# Side-chain swaps in a minibinder against an HTH arsR-type domain-containing protein

Target, an HTH arsR-type domain-containing protein: MSTATVTHTSALSRVGNALSDDTRTGILLALRNGPARPSELARQLDVSKQVMSNQLACLRGCGLVTSIPEGRNVWYSLADPRLGHVLGELLELVVTIDPTCCSPDGCTCS

Starting binder: GGGMTPYEYFRRNFEEAYRLLMEARRSSSPVERFKYRQYTRALREIPPAPPGEEEAQRKFLRFIAESLMRYLRRYRERKRAEQ

A model of the two together, with the target as the first chain:
Amino acid sequence: MSTATVTHTSALSRVGNALSDDTRTGILLALRNGPARPSELARQLDVSKQVMSNQLACLRGCGLVTSIPEGRNVWYSLADPRLGHVLGELLELVVTIDPTCCSPDGCTCS
Amino acid sequence: GGGMTPYEYFRRNFEEAYRLLMEARRSSSPVERFKYRQYTRALREIPPAPPGEEEAQRKFLRFIAESLMRYLRRYRERKRAEQ
């Protein structure tokens, strides 16, 4: 097979992996409201410049954000406005879920 | 049937958002032109709602319109403040 058919399960799992980190999630949520530059995001999320650079590279490599050069600035934006909608729906759902369920150590919900 | 496409629904029902989208198309800003391409592509890729899902799709299109307006207005404010 010359091209791997990306299954919907595999694609969704990659999005889930991207969302499993608080910094990456914070970046995506911040970008719902407008573009941002790496220095602004690093300040807003209280992380180092290197951490922010690494996380933005990860999100760009996954196709969840894109970079847009403008003069001496590089703006980041969600790659698709549909992602912003999905994140909002997830936030509404999460508000109703027990926050102790599915901890970083695994899902122990009964 | 001859149902309205999501793009046509957007154009007809969210006139302010559509106006801002057309301004972004002509903007000198690469950020705004990117948003024009991104939103136009997204609107064209949305299939018609399955039966029974029409209201959910209308809410989704409203979100798209509101997010576009919020994004472009905030971007423009920040650009003006950077003098």

All structures and binding effects here are computed, not measured, and may be mistaken.

## Around the target's Pro35, Arg37 and Glu70

The first mutant swaps binder Glu82 to Arg, and predicted affinity falls. Glu82, at the end of helix 4, forms a salt bridge with target Arg37. Arginine would put two positive charges together, a plausible cause, although the mutant cannot be placed reliably on the target. The starting binder remains the parent.

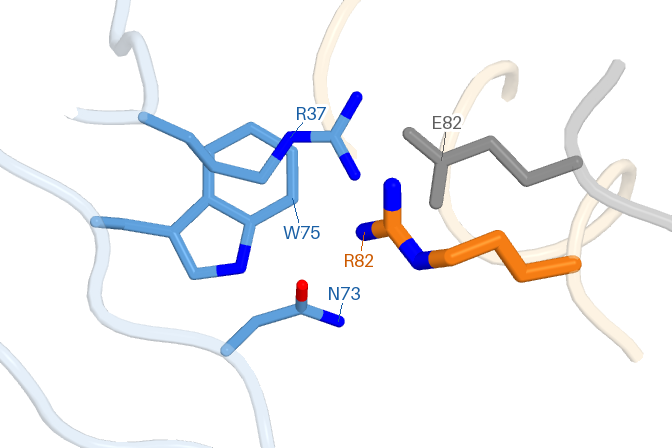
Glu82 to Arg, with the old side chain gray, the new one orange, and target Arg37, Asn73 and Trp75 blue. Only one of the repeated predictions is pictured each time, with dashes for its possible hydrogen bonds; the description keeps to bonds found in a majority of the models.

Lys35 to Leu, in helix 3, is predicted to be highly advantageous. Lysine hydrogen-bonds to target Ser77, whereas leucine rests against target Pro35. Binder Val31 also reaches that proline, and Phe34 settles against target Ser77, although Gln38 loses some contacts. This patch seems to suit a nonpolar side chain better than a charged one. The mutant becomes the parent.

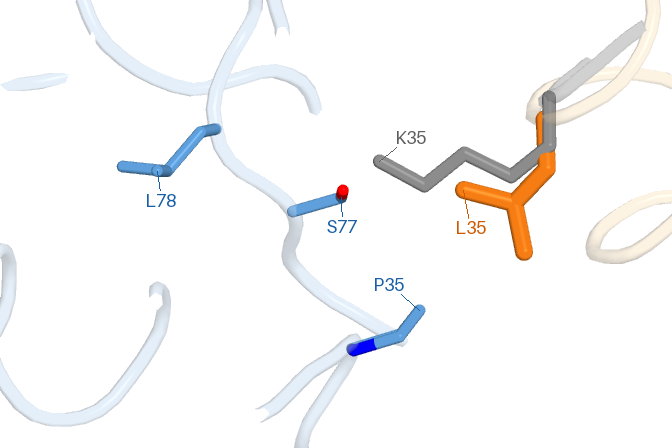
Lys35 to Leu, with target Pro35, Ser77 and Leu78.

Swapping Ser29 to Ile leaves predicted affinity about level. This loop position gives up its hydrogen bond to target Glu70, but the backbone of binder Val31 makes one instead, perhaps compensating. The parent keeps serine.

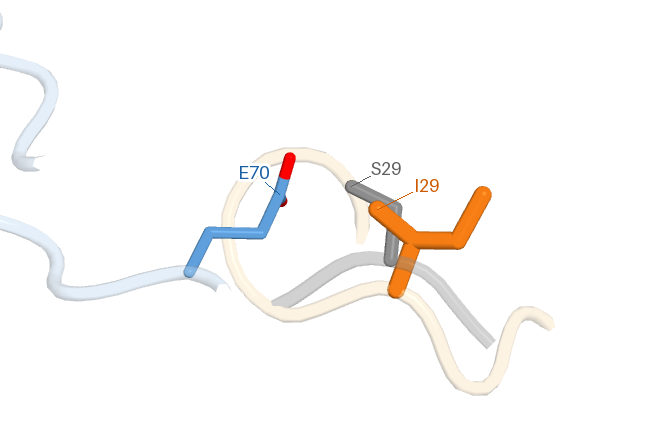
Ser29 to Ile, beside target Glu70.

Together, Pro30 to Phe and Gln38 to Val are predicted to impair binding severely. In the parent's helix 3, Pro30 lies against target Glu70 and Gln38 hydrogen-bonds to the backbone of target Ala79. Valine's side chain cannot make that bond, and phenylalanine adds bulk, but with no dependable model of the complex, neither swap can be singled out. Both are dropped.

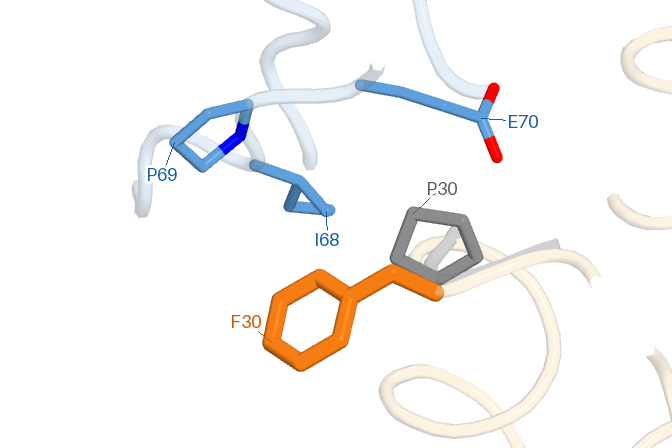
Pro30 to Phe, with target Ile68, Pro69 and Glu70.

With Pro30 to Val and Phe63 to Tyr, the modelled interaction gets stronger. Both positions keep their partners: target Glu70 for Val30, and target Gly84 and His85 for Tyr63 in helix 4. Elsewhere, binder Glu82 gains a hydrogen bond to target Asn73, while Leu35 leaves target Pro35. These mixed shifts offer no clear explanation. Both swaps enter the parent.

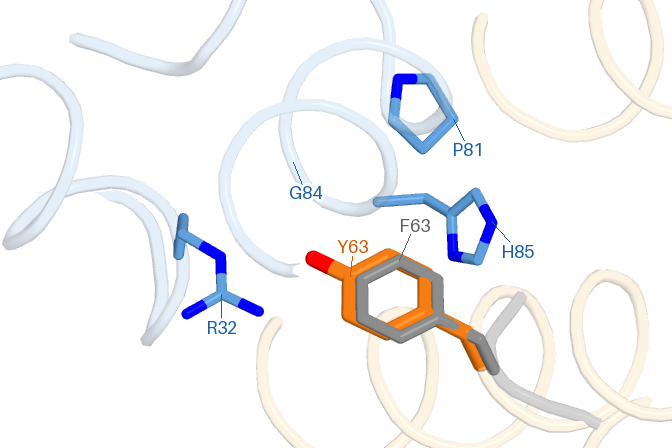
Phe63 to Tyr, with target Arg32, Pro81, Gly84 and His85.

## The rings of target Pro81 and Trp75

Predicted affinity falls sharply when Tyr39 to Ser is paired with Tyr75 to Phe. Serine, in helix 3, hardly reaches target Pro81, which Tyr39 covers in the parent. Phenylalanine, in helix 4, stays against target Trp75 but loses target Pro35 and lacks the hydroxyl that bonds to target Glu70. Either swap could be responsible, and neither is kept.

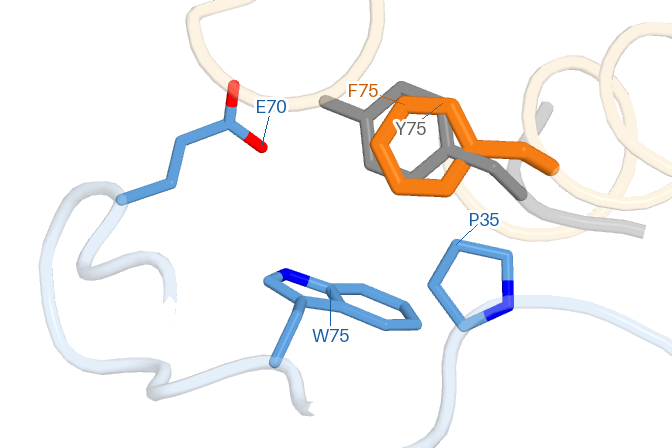
Tyr75 to Phe, with target Pro35, Glu70 and Trp75.

Tyr39 to Val alone is predicted to be very damaging. As with serine, contact with target Pro81 nearly vanishes, and binder Ile64 also comes away from it. Aromatic rings stack well on proline, so Tyr39 probably anchors a patch that short side chains cannot fill. Tyrosine stays.

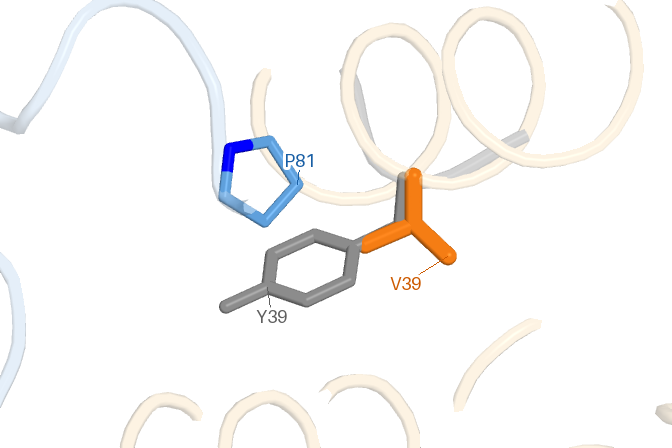
Tyr39 to Val, beside target Pro81.

Changing Lys79 to His in helix 4 weakens the modelled interaction. Lysine lies along target Trp75 and forms a salt bridge with target Glu70. Histidine, shorter and mostly uncharged, does neither, which likely explains the loss. The parent is unchanged.

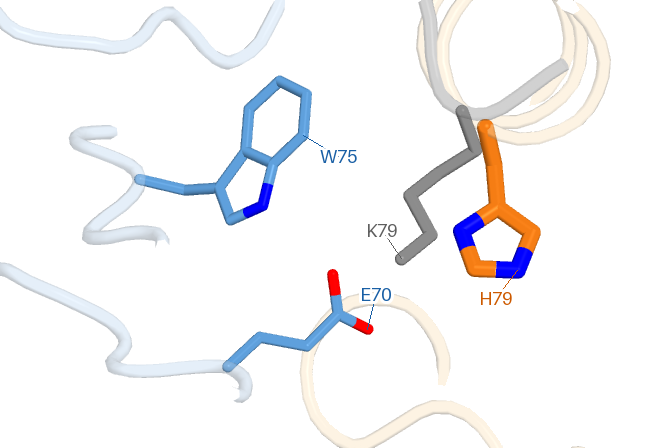
Lys79 to His, with target Glu70 and Trp75.

## The target's Gly34 loop and neighboring strands

Tyr71 to Gln, in helix 4, is predicted to be tolerated. Tyrosine spreads across target Leu31 through Pro35 and Ser77, and hydrogen-bonds to the backbones of target Leu31 and Leu78. Glutamine touches target Gly34 and bonds to the backbone of target Arg32. New packing by binder Val31, Phe34 and Leu35 may offset the smaller footprint. The parent retains tyrosine.

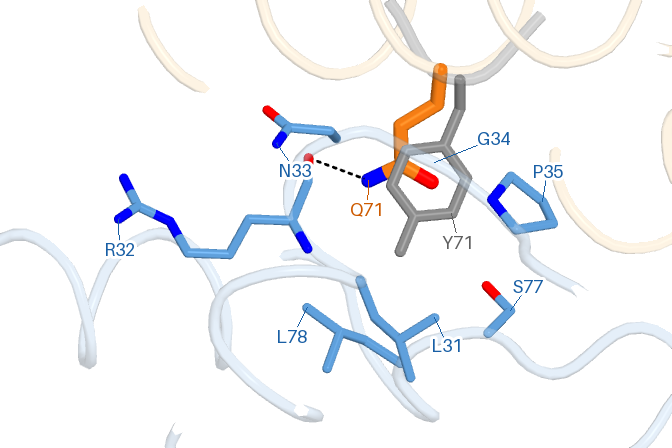
Tyr71 to Gln, with target Leu31 through Pro35, Ser77 and Leu78.

Returning Val30 to Pro makes little difference to predicted binding. Either residue sits against target Glu70, and valine stays in the parent. Because this mutant undoes half of an earlier pair at no apparent cost, it suggests that Phe63 to Tyr supplies most of that pair's gain.

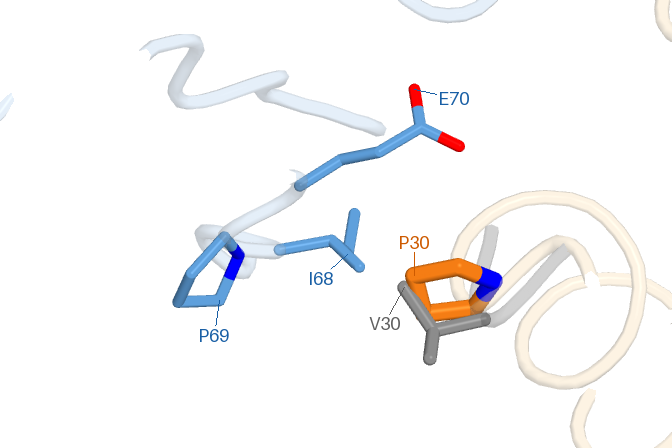
Val30 to Pro, with target Ile68, Pro69 and Glu70.

On swapping Arg78 to Lys in helix 4, predicted affinity rises. Lysine preserves the salt bridge to target Glu40 and the contact with target Trp75. It also fits against that glutamate and hydrogen-bonds to the backbone of target Pro35, while binder Arg74 bonds to the backbone of target Asn33. The smaller charged group may fit more comfortably here. Lys78 is carried forward.

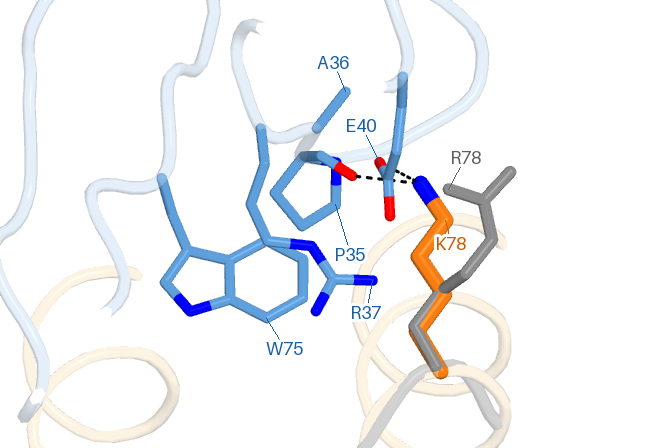
Arg78 to Lys, with target Pro35, Arg37, Glu40 and Trp75.

The mutant combining Phe34 to Val and Tyr63 to Leu is predicted to bind much like its parent. Val34 keeps target Ile68 but loses Thr66, and Leu63 only grazes target His85. Binder Gln38 moves its hydrogen bond from target Ala79 to Ser77. The contacts do not explain why removing both rings costs so little. Neither swap is retained.

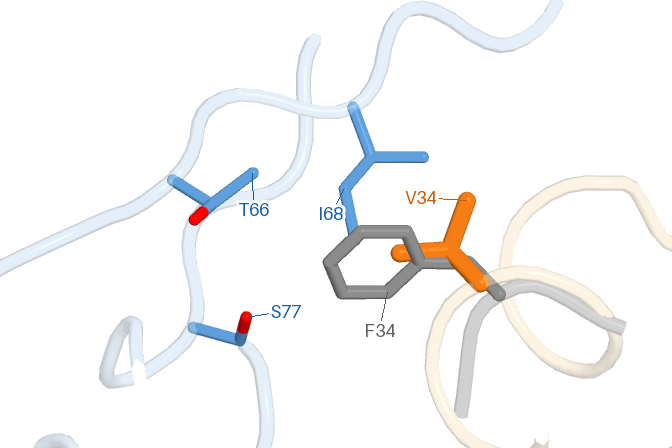
Phe34 to Val, with target Thr66, Ile68 and Ser77.

Lys78 to Gln is predicted to impair binding. Glutamine still bonds to the backbone of target Pro35 and touches target Trp75, but the salt bridge to target Glu40 is gone. Arginine and lysine both make that bridge, so positive charge appears to matter alongside fit. Lysine stays.

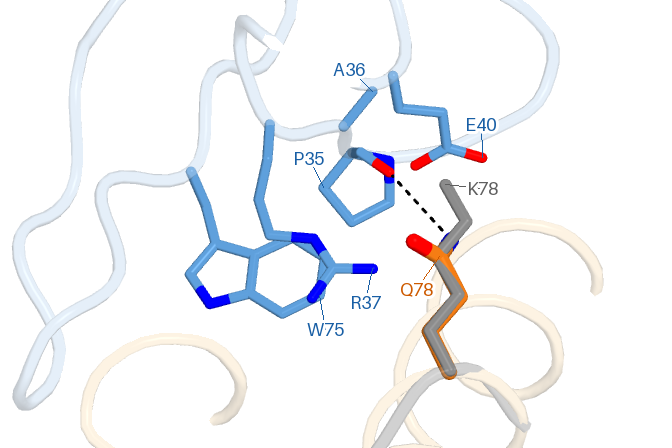
Lys78 to Gln, with target Pro35, Arg37, Glu40 and Trp75.

After Val30 to Tyr and Tyr75 to Ile, the modelled interaction gets much weaker. Tyr30 meets target Ile68 and bonds through its backbone to target Glu70. Ile75 keeps target Pro35 but loses Trp75 and the hydrogen bond to Glu70. Both mutants lacking binder Tyr75 fare very poorly, which points to that residue, though each carries a second swap. The pair is discarded.

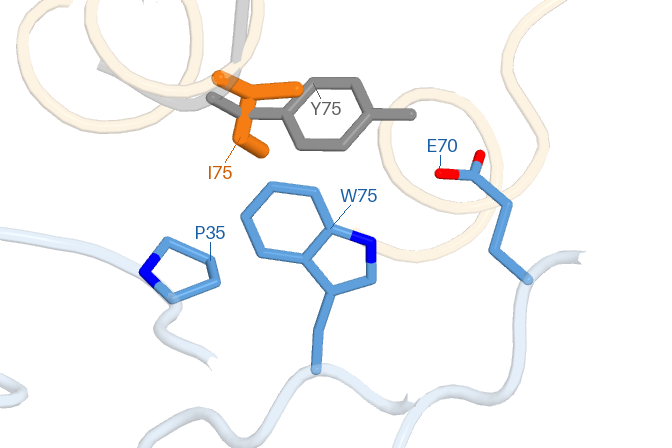
Tyr75 to Ile, with target Pro35, Glu70 and Trp75.

Combining Val30 to Pro with Tyr71 to Gln is predicted to improve binding. Proline nestles against target Ile68 and Glu70, which valine only brushes in this parent. Glutamine hydrogen-bonds to the backbones of target Leu31 and Arg32 and lies over Gly34 and Pro35. Each swap alone is neutral in the earlier Arg78 parent, so the gain may depend on their pairing or on Lys78. This mutant becomes the parent.

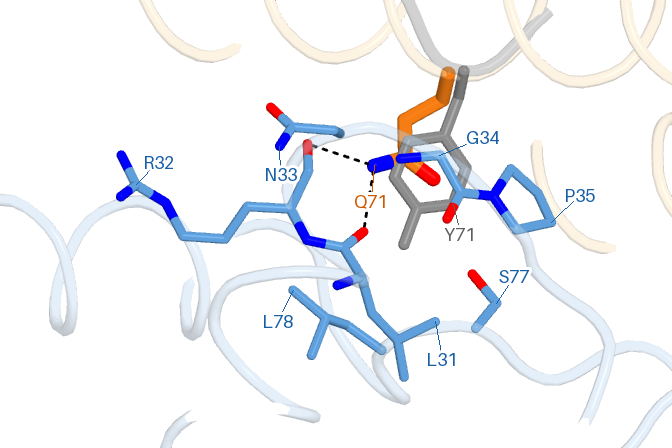
Tyr71 to Gln, with target Leu31 through Pro35, Ser77 and Leu78.

## The target helices bearing Arg82 and Arg32

Ser29 to Arg with Phe60 to Ser is predicted to be tolerated. Position 29 again loses its hydrogen bond to target Glu70 as the binder's Val31 backbone gains one. In helix 4, Ser60 keeps target His85 but releases target Arg82, which binder Ile46 now touches. These substitute contacts may balance the losses. The parent stands.

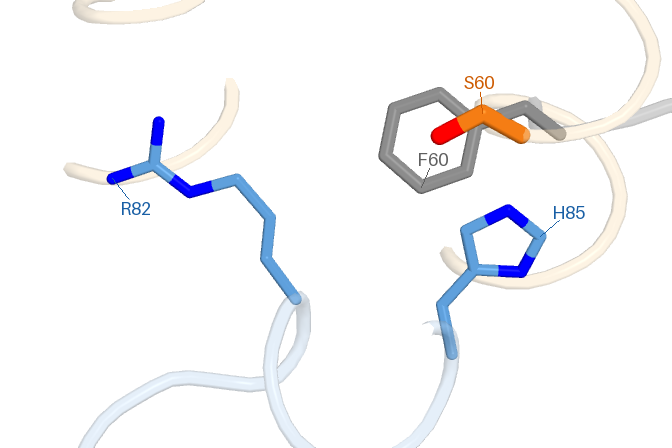
Phe60 to Ser, with target Arg82 and His85.

Predicted affinity falls with Ala42 to Glu and Ile64 to Thr. Both original residues, from helices 3 and 4, press against target Pro81, and neither replacement does. Glu42 touches target Arg82 without forming a salt bridge, and Thr64 has no lasting partner. Losing nonpolar cover over the proline is a likely cause, though the swaps cannot be separated. Both are left behind.

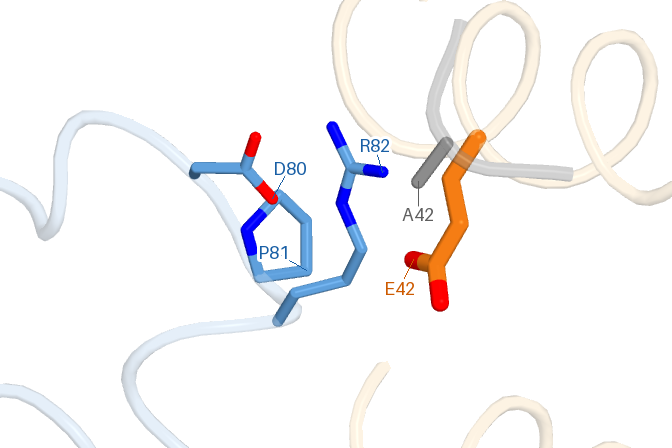
Ala42 to Glu, with target Asp80, Pro81 and Arg82.

Shortening Gln71 to Ser leaves the modelled interaction about as strong. Serine loses the bonds to the backbones of target Leu31 and Arg32, while binder Arg70 gains a hydrogen bond to target Asn33 and Leu35 regains target Pro35. Neighbors seem able to compensate for a smaller residue here. The parent keeps glutamine.

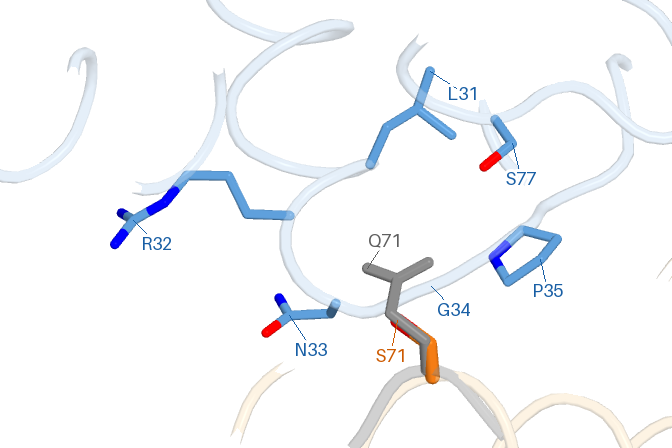
Gln71 to Ser, with target Leu31 through Pro35 and Ser77.

For Tyr63 to Asn, predicted affinity holds roughly steady. Tyrosine lies against target Gly84 and His85 and bonds to their backbones, whereas asparagine touches and hydrogen-bonds to His85 alone. Together with the leucine mutant, this suggests that the ring is dispensable. The swap is not adopted.

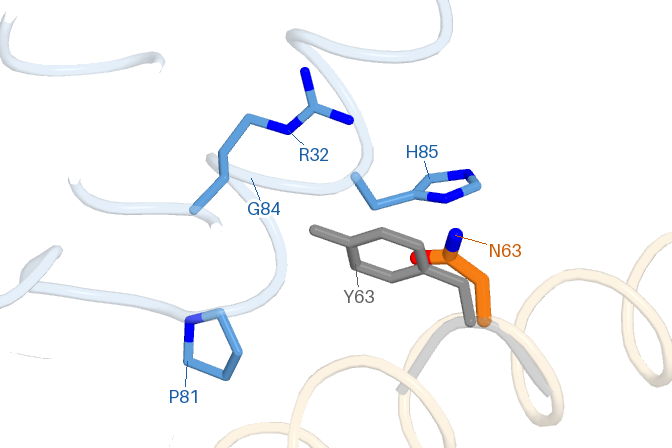
Tyr63 to Asn, with target Arg32, Pro81, Gly84 and His85.

## The whole interface

The best design overall carries Lys35 to Leu, Phe63 to Tyr, Tyr71 to Gln and Arg78 to Lys. Its interface is modelled with confidence, and its predicted binding is far stronger than that of the starting binder.

Final binder: GGGMTPYEYFRRNFEEAYRLLMEARRSSSPVERFLYRQYTRALREIPPAPPGEEEAQRKFLRYIAESLMRQLRRYREKKRAEQ

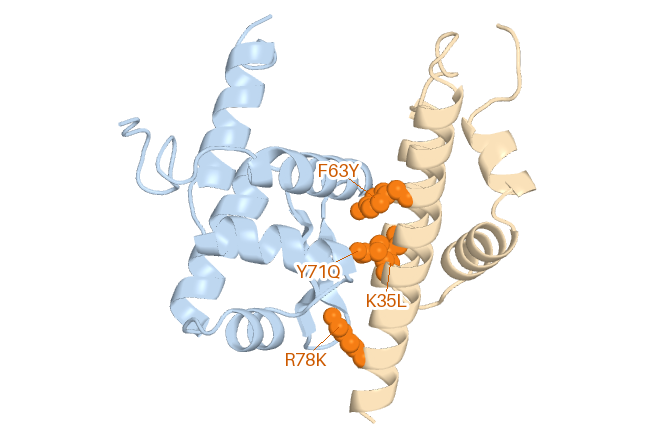
The final complex, with the target pale blue, the binder pale orange and side chains that differ from the start as orange spheres.

The predictions favor a binder that covers the target's prolines using helices 3 and 4. Target Pro81 calls for a large ring at binder position 39, probably supported by nonpolar Ala42 and Ile64. Near target Pro35, leucine is strongly preferred to lysine at binder position 35. Binder Tyr75 also appears important, with its ring against target Pro35 and Trp75 and its hydroxyl bonded to Glu70, though that evidence comes from paired swaps.

They also favor complementary charges at the end of helix 4: Lys78 for target Glu40, Lys79 for target Glu70 and Glu82 for target Arg37. Binder positions 29, 34, 60, 63 and 71 are more forgiving. The changes to avoid, on these predictions, are shrinking Tyr39, replacing Tyr75, neutralizing either lysine, reversing the charge of Glu82, making positions 42 and 64 polar together, and pairing Phe30 with Val38.